Biochemist: The target is RNA 2',3'-cyclic phosphodiesterase from Alkalicoccobacillus gibsonii: MDDHFFIALPLPEKIKQHLKEQLRKTWHENGFQKWVHEEDYHITLVFLGAVSNEQRLEIVRLLREQISHWKPITLSLHKMGTFGLPKAPRIYWVGVEENSDLMRLQKEIQDIVASCGIQVDSRPYSPHITVARKWNKETNYEAKHVTLFDKPFTISHVDLFQSFLKSEPKYKPIHTLHLGRVDT

We start from this 94-residue minibinder: SSSSSSSRRYRRLMSSLLRVIERAARRARRRGDRRRFRRFRREAAEARAHIDVVEEMDPSVQYWILLDFYLDFRDDIDNDDLARDLDDIMRRIR

Where does it sit?

Structural biologist: Across strands and loops bearing the target's aromatic F6, F47 and F83 and basic R90, R133 and K134. Every structure and binding effect here comes from computation, not measurement.

Biochemist: In binder helix 2, E43 forms salt bridges with target R90 and K134; in helix 3, L67 touches target L165. Tell me what E43K+L67Y does to predicted affinity.

Structural biologist: Leaves it about unchanged. K43 has no steady partner and Y67 meets target F47. Binder E46 picks up K134, perhaps compensating. We keep the start as the working design.

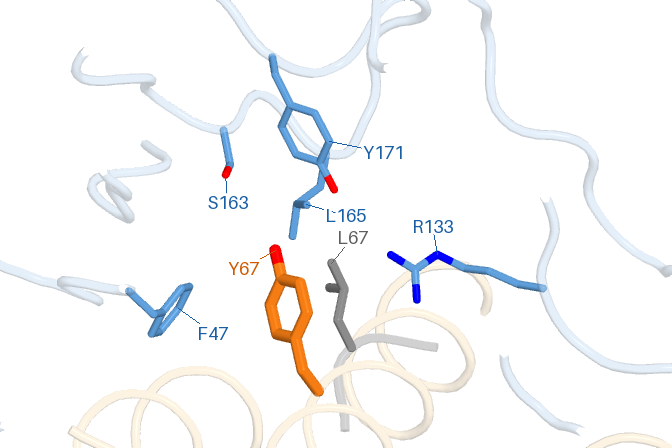
L67Y near target F47 and L165, with the old side chain gray, the new one orange and target residues blue. Throughout, dashed lines are the polar contacts of just the one model drawn; the description keeps to bonds found in a majority of the models.

Biochemist: Binder D68, in helix 3, pairs with target R90 and touches R133; terminal R94 grazes target A50. With D68N+R94I, is the modelled hold any different?

Structural biologist: Not really. The pose shifts, N68 hydrogen-bonds to target R90, and I94 reaches F47. Gains and losses may cancel, and neither mutation stays.

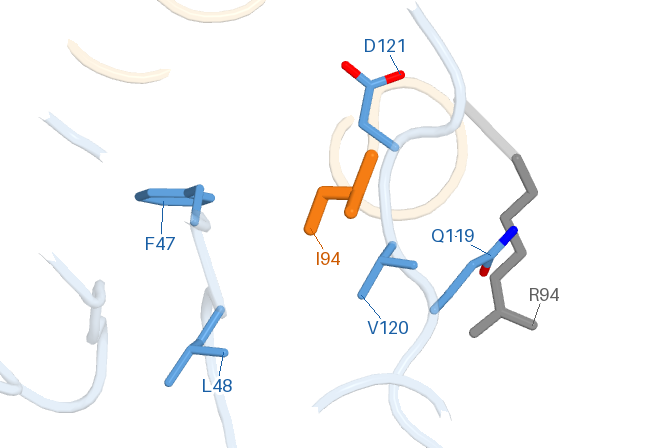
R94I near target F47 and L48, with the old binder laid onto the new pose.

Biochemist: Binder H50, in helix 2, lies against target G84, L85 and R90, hydrogen-bonding to L85's backbone. V61, in helix 3, touches target F83. What is the expected effect of H50K+V61F?

Structural biologist: Expected to diminish binding greatly. No pose is reliable, so contacts cannot explain it. Lysine beside target R90 might be repelled, but either mutation could be responsible.

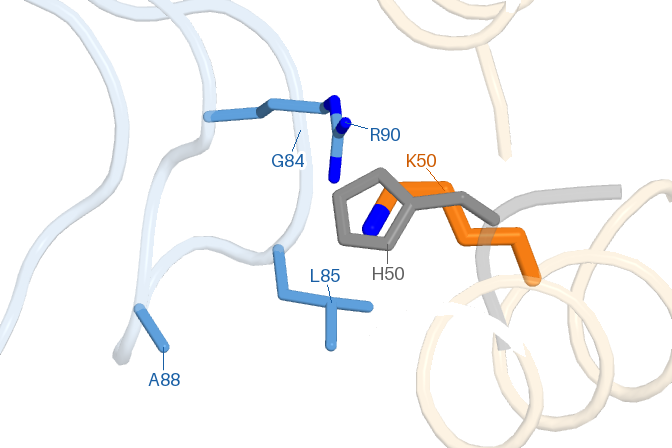
H50K with target G84, L85 and R90.

Biochemist: Take those binder contacts again, V61 with target F83 and L67 with L165. Is V61Y+L67M predicted to hold on as well?

Structural biologist: Yes, about as well. In a shifted pose, Y61 keeps target F83 and M67 meets F47, so a ring can apparently fit at 61. The working design stands.

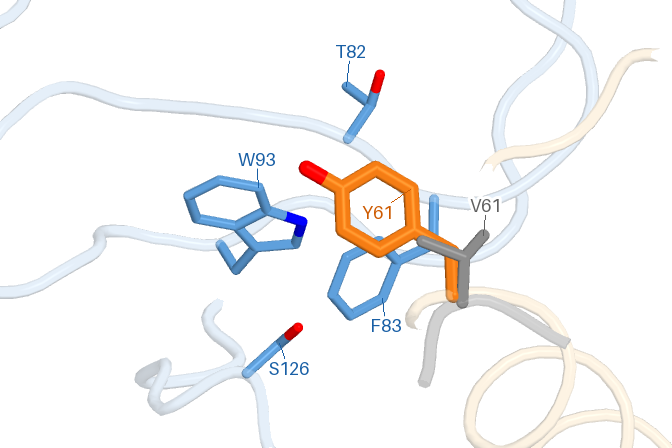
V61Y near target F83, with the old binder laid onto the new pose.

Biochemist: Binder loop residue M57 touches target F83 and makes a backbone hydrogen bond to R123. P59, starting helix 3, touches target D121. Is M57Y+P59S harmful or helpful?

Structural biologist: Helpful, by prediction, and it becomes the working design. Y57 keeps target F83 and hydrogen-bonds to G84's backbone. S59 has the backbone NH that proline lacks, and bonds to D121. Either new bond could account for the gain.

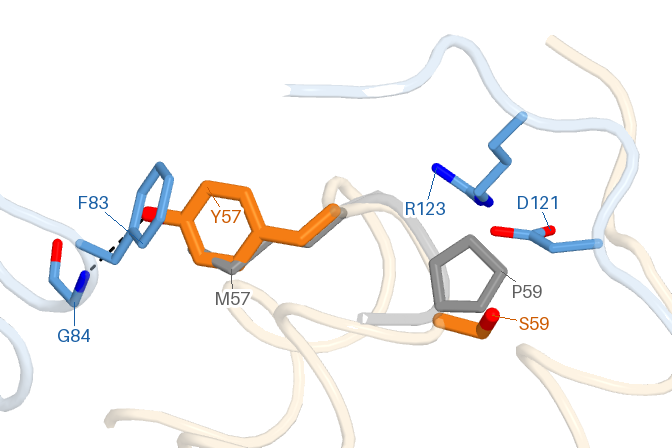
M57Y+P59S with target F83, G84, D121 and R123.

Biochemist: Binder F69, in helix 3, rests against target R90; D87, in helix 4, skims target M1. Is F69T+D87T an upgrade?

Structural biologist: No, a predicted downgrade. T69 hydrogen-bonds to R90, T87 has no steady contact, and binder E43 loses its bridge to R90. A hydroxyl may poorly replace a ring lying against arginine.

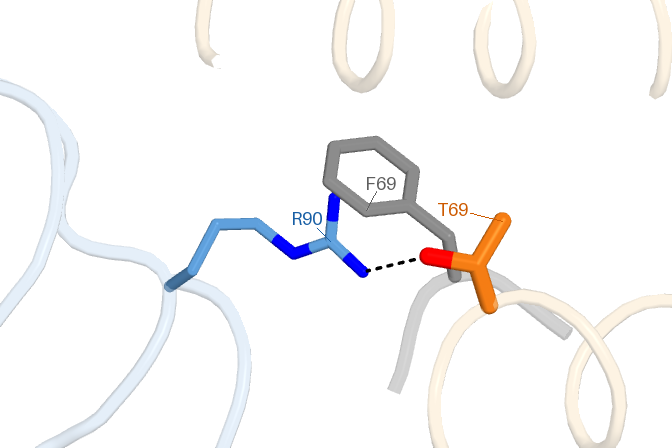
F69T beside target R90.

Biochemist: Binder loop residue D58 touches target Y125 and hydrogen-bonds to S126's backbone. Tell me what D58L+F69A, which also removes the ring beside R90, does to computed affinity.

Structural biologist: Lowers it sharply. L58 only brushes the target loop, A69 has no steady contact, and the pose shifts, costing binder W64 its hold on target H42 and T44. Two anchors probably go at once.

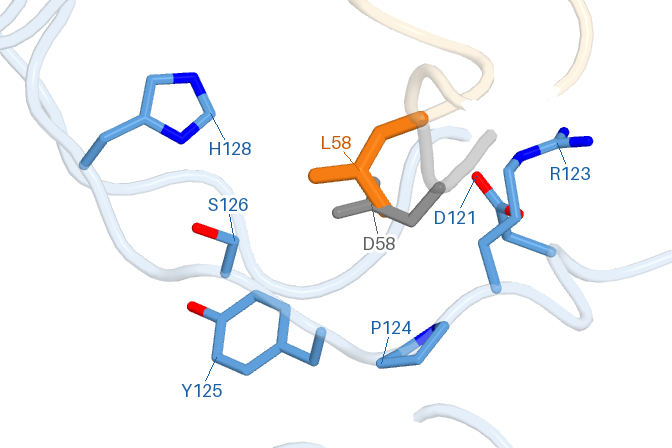
D58L near target Y125 and S126.

Biochemist: Binder R39, in helix 2, sits near the like charge of target K134. If we swap in R39N+F69Q, again replacing the ring against R90, does the modelled hold change?

Structural biologist: Yes, it weakens. N39 has no steady partner. Q69 still touches R90, but binder E43 and D68 lose contacts with that arginine, which may outweigh any relief from repulsion.

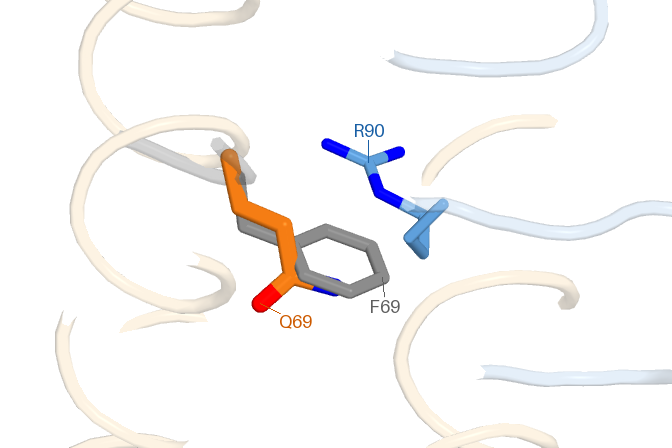
F69Q beside target R90.

Biochemist: Binder Y10, in helix 1, grazes target F47. M90, in helix 4, touches target M1 and H4, with a backbone hydrogen bond to H4. Briefly, what should we expect from Y10R+M90I?

Structural biologist: Diminished binding, in the model. R10 finds no steady partner. I90 keeps M1 and the bond but stops nestling against H4, perhaps lacking methionine's reach. The Y10R mutation could contribute too.

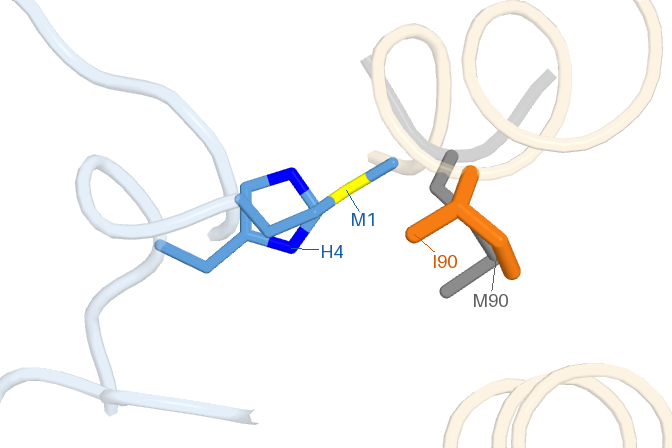
M90I with target M1 and H4.

Biochemist: Binder E46, in helix 2, forms a salt bridge with target R90, and D87 just reaches M1. Is E46A+D87T predicted to hold on as well?

Structural biologist: Yes, and even better, so this mutant is now the working design. A46 and T87 hardly contact the target, but binder L71 gains target K170, and binder R74 bonds to L165's backbone while nearing K170's like charge. The bridge seems dispensable, though the contacts don't show which mutation helps.

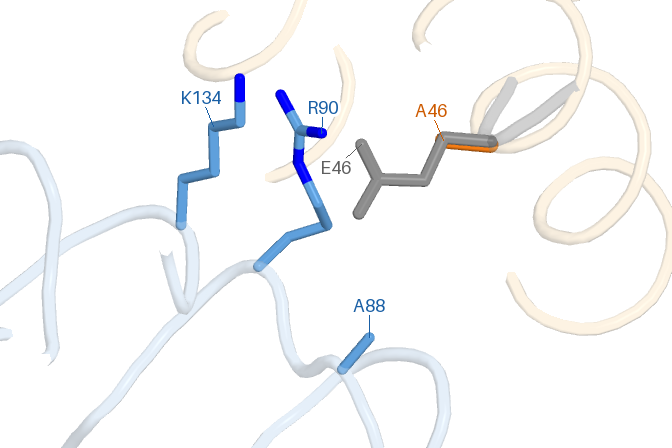
E46A near target R90 and K134.

Biochemist: Binder E43 bridges target R90 and K134. W64, in helix 3, sits against target F6, H42 and Y171 and hydrogen-bonds to T44. Does E43D+W64F help or harm?

Structural biologist: It is predicted to harm. The shorter D43 loses both bridges, and F64 merely touches T44. Since an earlier mutant tolerated losing E43, I suspect the missing indole, with its breadth and NH donor.

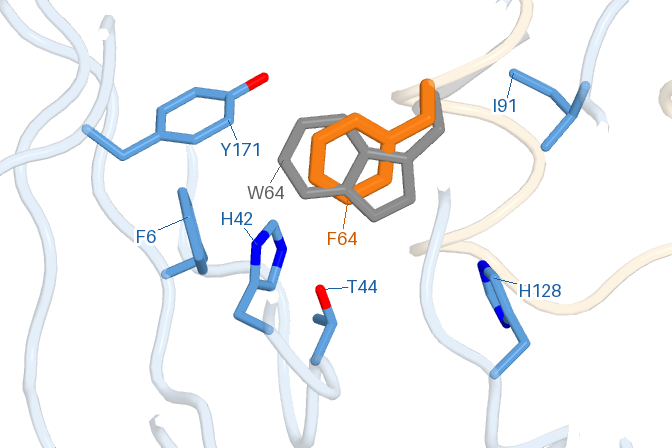
W64F among target F6, H42, T44 and Y171.

Biochemist: In binder helix 3, F69 covers target R90, while D75 has no steady partner. Is F69T+D75E an upgrade?

Structural biologist: No, a computed downgrade. E75 finds no partner either; T69 hydrogen-bonds to R90, and binder E43 again loses that bridge. Both F69T mutants decline, which points toward the lost ring.

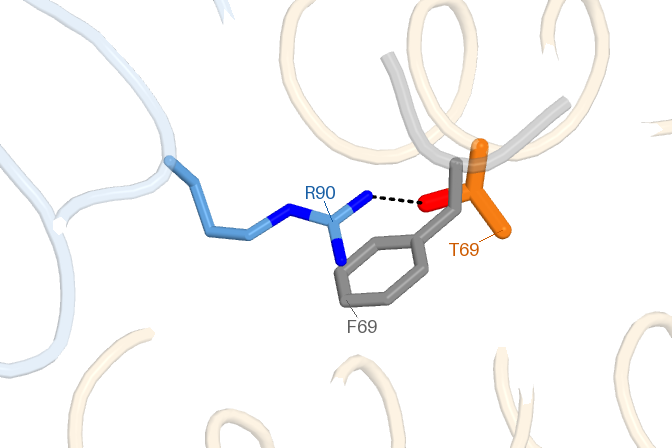
F69T next to target R90.

Biochemist: Binder E55, in helix 2, bonds through its backbone to target R123. Tell me what E55H+F69L, with leucine replacing the ring at R90, does to predicted affinity.

Structural biologist: Lowers it a great deal. H55 only skims R123. L69 still touches R90, but binder D68 no longer lies against it. Hydrophobicity alone may not suffice at 69, though losing the acid near R123 could also matter.

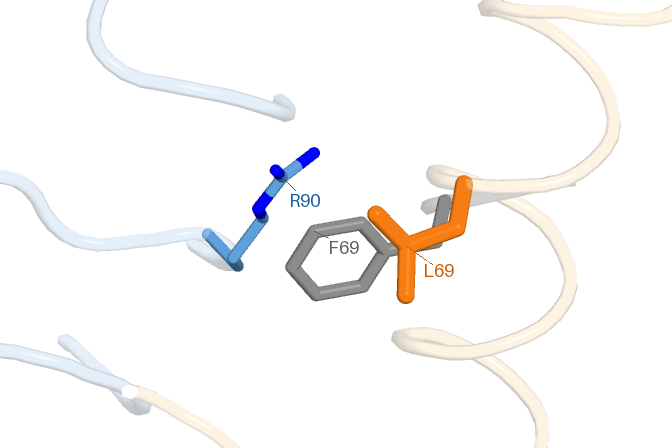
F69L beside target R90.

Biochemist: Binder Y63, in helix 3, leans on target F47, and W64 occupies the F6, H42, T44 and Y171 pocket. Does Y63F+W64F hold differently in the model?

Structural biologist: Yes, far more weakly. F63 keeps target F47 and touches H4, but F64 hardly engages the pocket. That again implicates the tryptophan, although the contacts don't clearly explain the steeper fall.

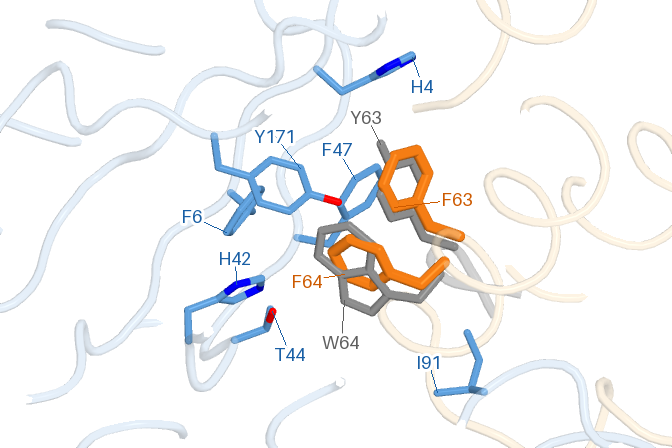
Y63F+W64F with target H4, F6, H42, T44, F47 and Y171.

Biochemist: Binder H50 lies along target G84, L85 and R90, bonded to L85's backbone, and R94 brushes target L48 through A50. What is the expected effect of H50F+R94L?

Structural biologist: Much weaker predicted binding. F50 keeps G84 and R90 but loses L85, while L94 meets target M1 and H4. Binder W64 also loses H42 and T44. Phenylalanine cannot make histidine's side-chain hydrogen bond, which plausibly matters.

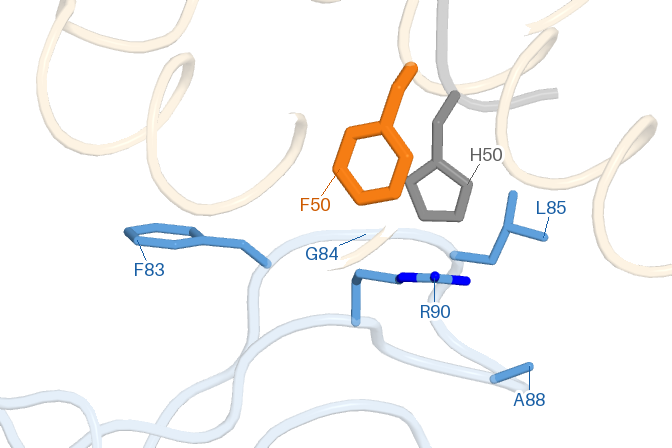
H50F with target G84, L85 and R90.

Biochemist: In binder helix 3, V61 touches target F83, and L71 touches R133 and K170. Is V61N+L71Q predicted to hold on as well?

Structural biologist: No, far less well. N61 stays on F83, Q71 moves to target F47, and the pose shifts, breaking bonds from binder S5 and S7 to target Q119 and R123. Polar amides may be poor substitutes for these nonpolar contacts.

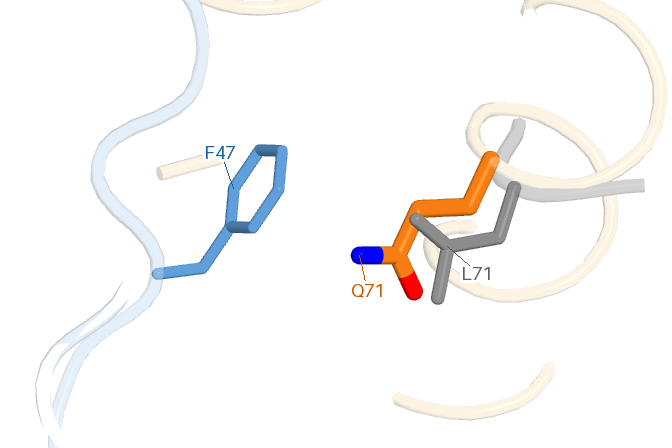
L71Q near target F47, with the old binder laid onto the new pose.

Biochemist: Which design comes out best overall?

Structural biologist: The one carrying E46A+M57Y+P59S+D87T, with a confident modelled interface and far better predicted binding than the start: SSSSSSSRRYRRLMSSLLRVIERAARRARRRGDRRRFRRFRREAAAARAHIDVVEEYDSSVQYWILLDFYLDFRDDIDNDDLARDLTDIMRRIR

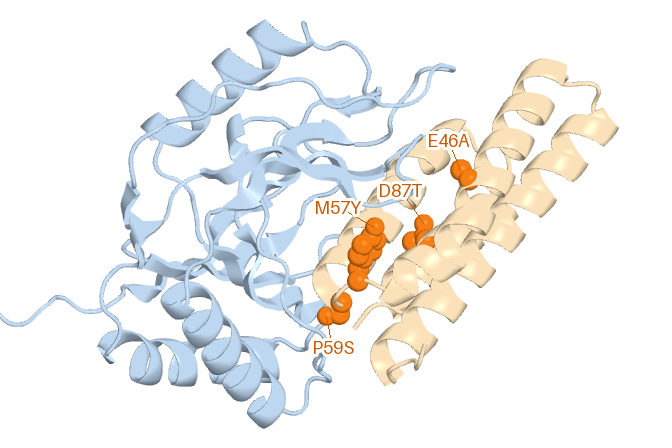
The final complex, target pale blue and binder pale orange, with side chains that differ from the start as orange spheres.

Biochemist: So what does this target want from a binder?

Structural biologist: The predictions favor tryptophan at binder 64, filling the target's F6, H42 and Y171 pocket and bonding to T44; phenylalanine at 69 against target R90; and histidine at 50, bonded to L85's backbone. They favor Y57 against target F83, D58 bonded to S126 and S59 bonded to D121, with nonpolar side chains at binder 61, 71 and 90. Binder acids E43, D68 and D72 face the target's basic patch, yet some salt bridges appear expendable, and 46 can be alanine. Position 67 seems tolerant.

Biochemist: And what should we avoid?

Structural biologist: The predictions disfavor shrinking binder W64, removing the ring at 69, replacing H50 or D58, and putting amides at 61 and 71 together. Every mutant changed two residues, so each single-position preference remains an inference.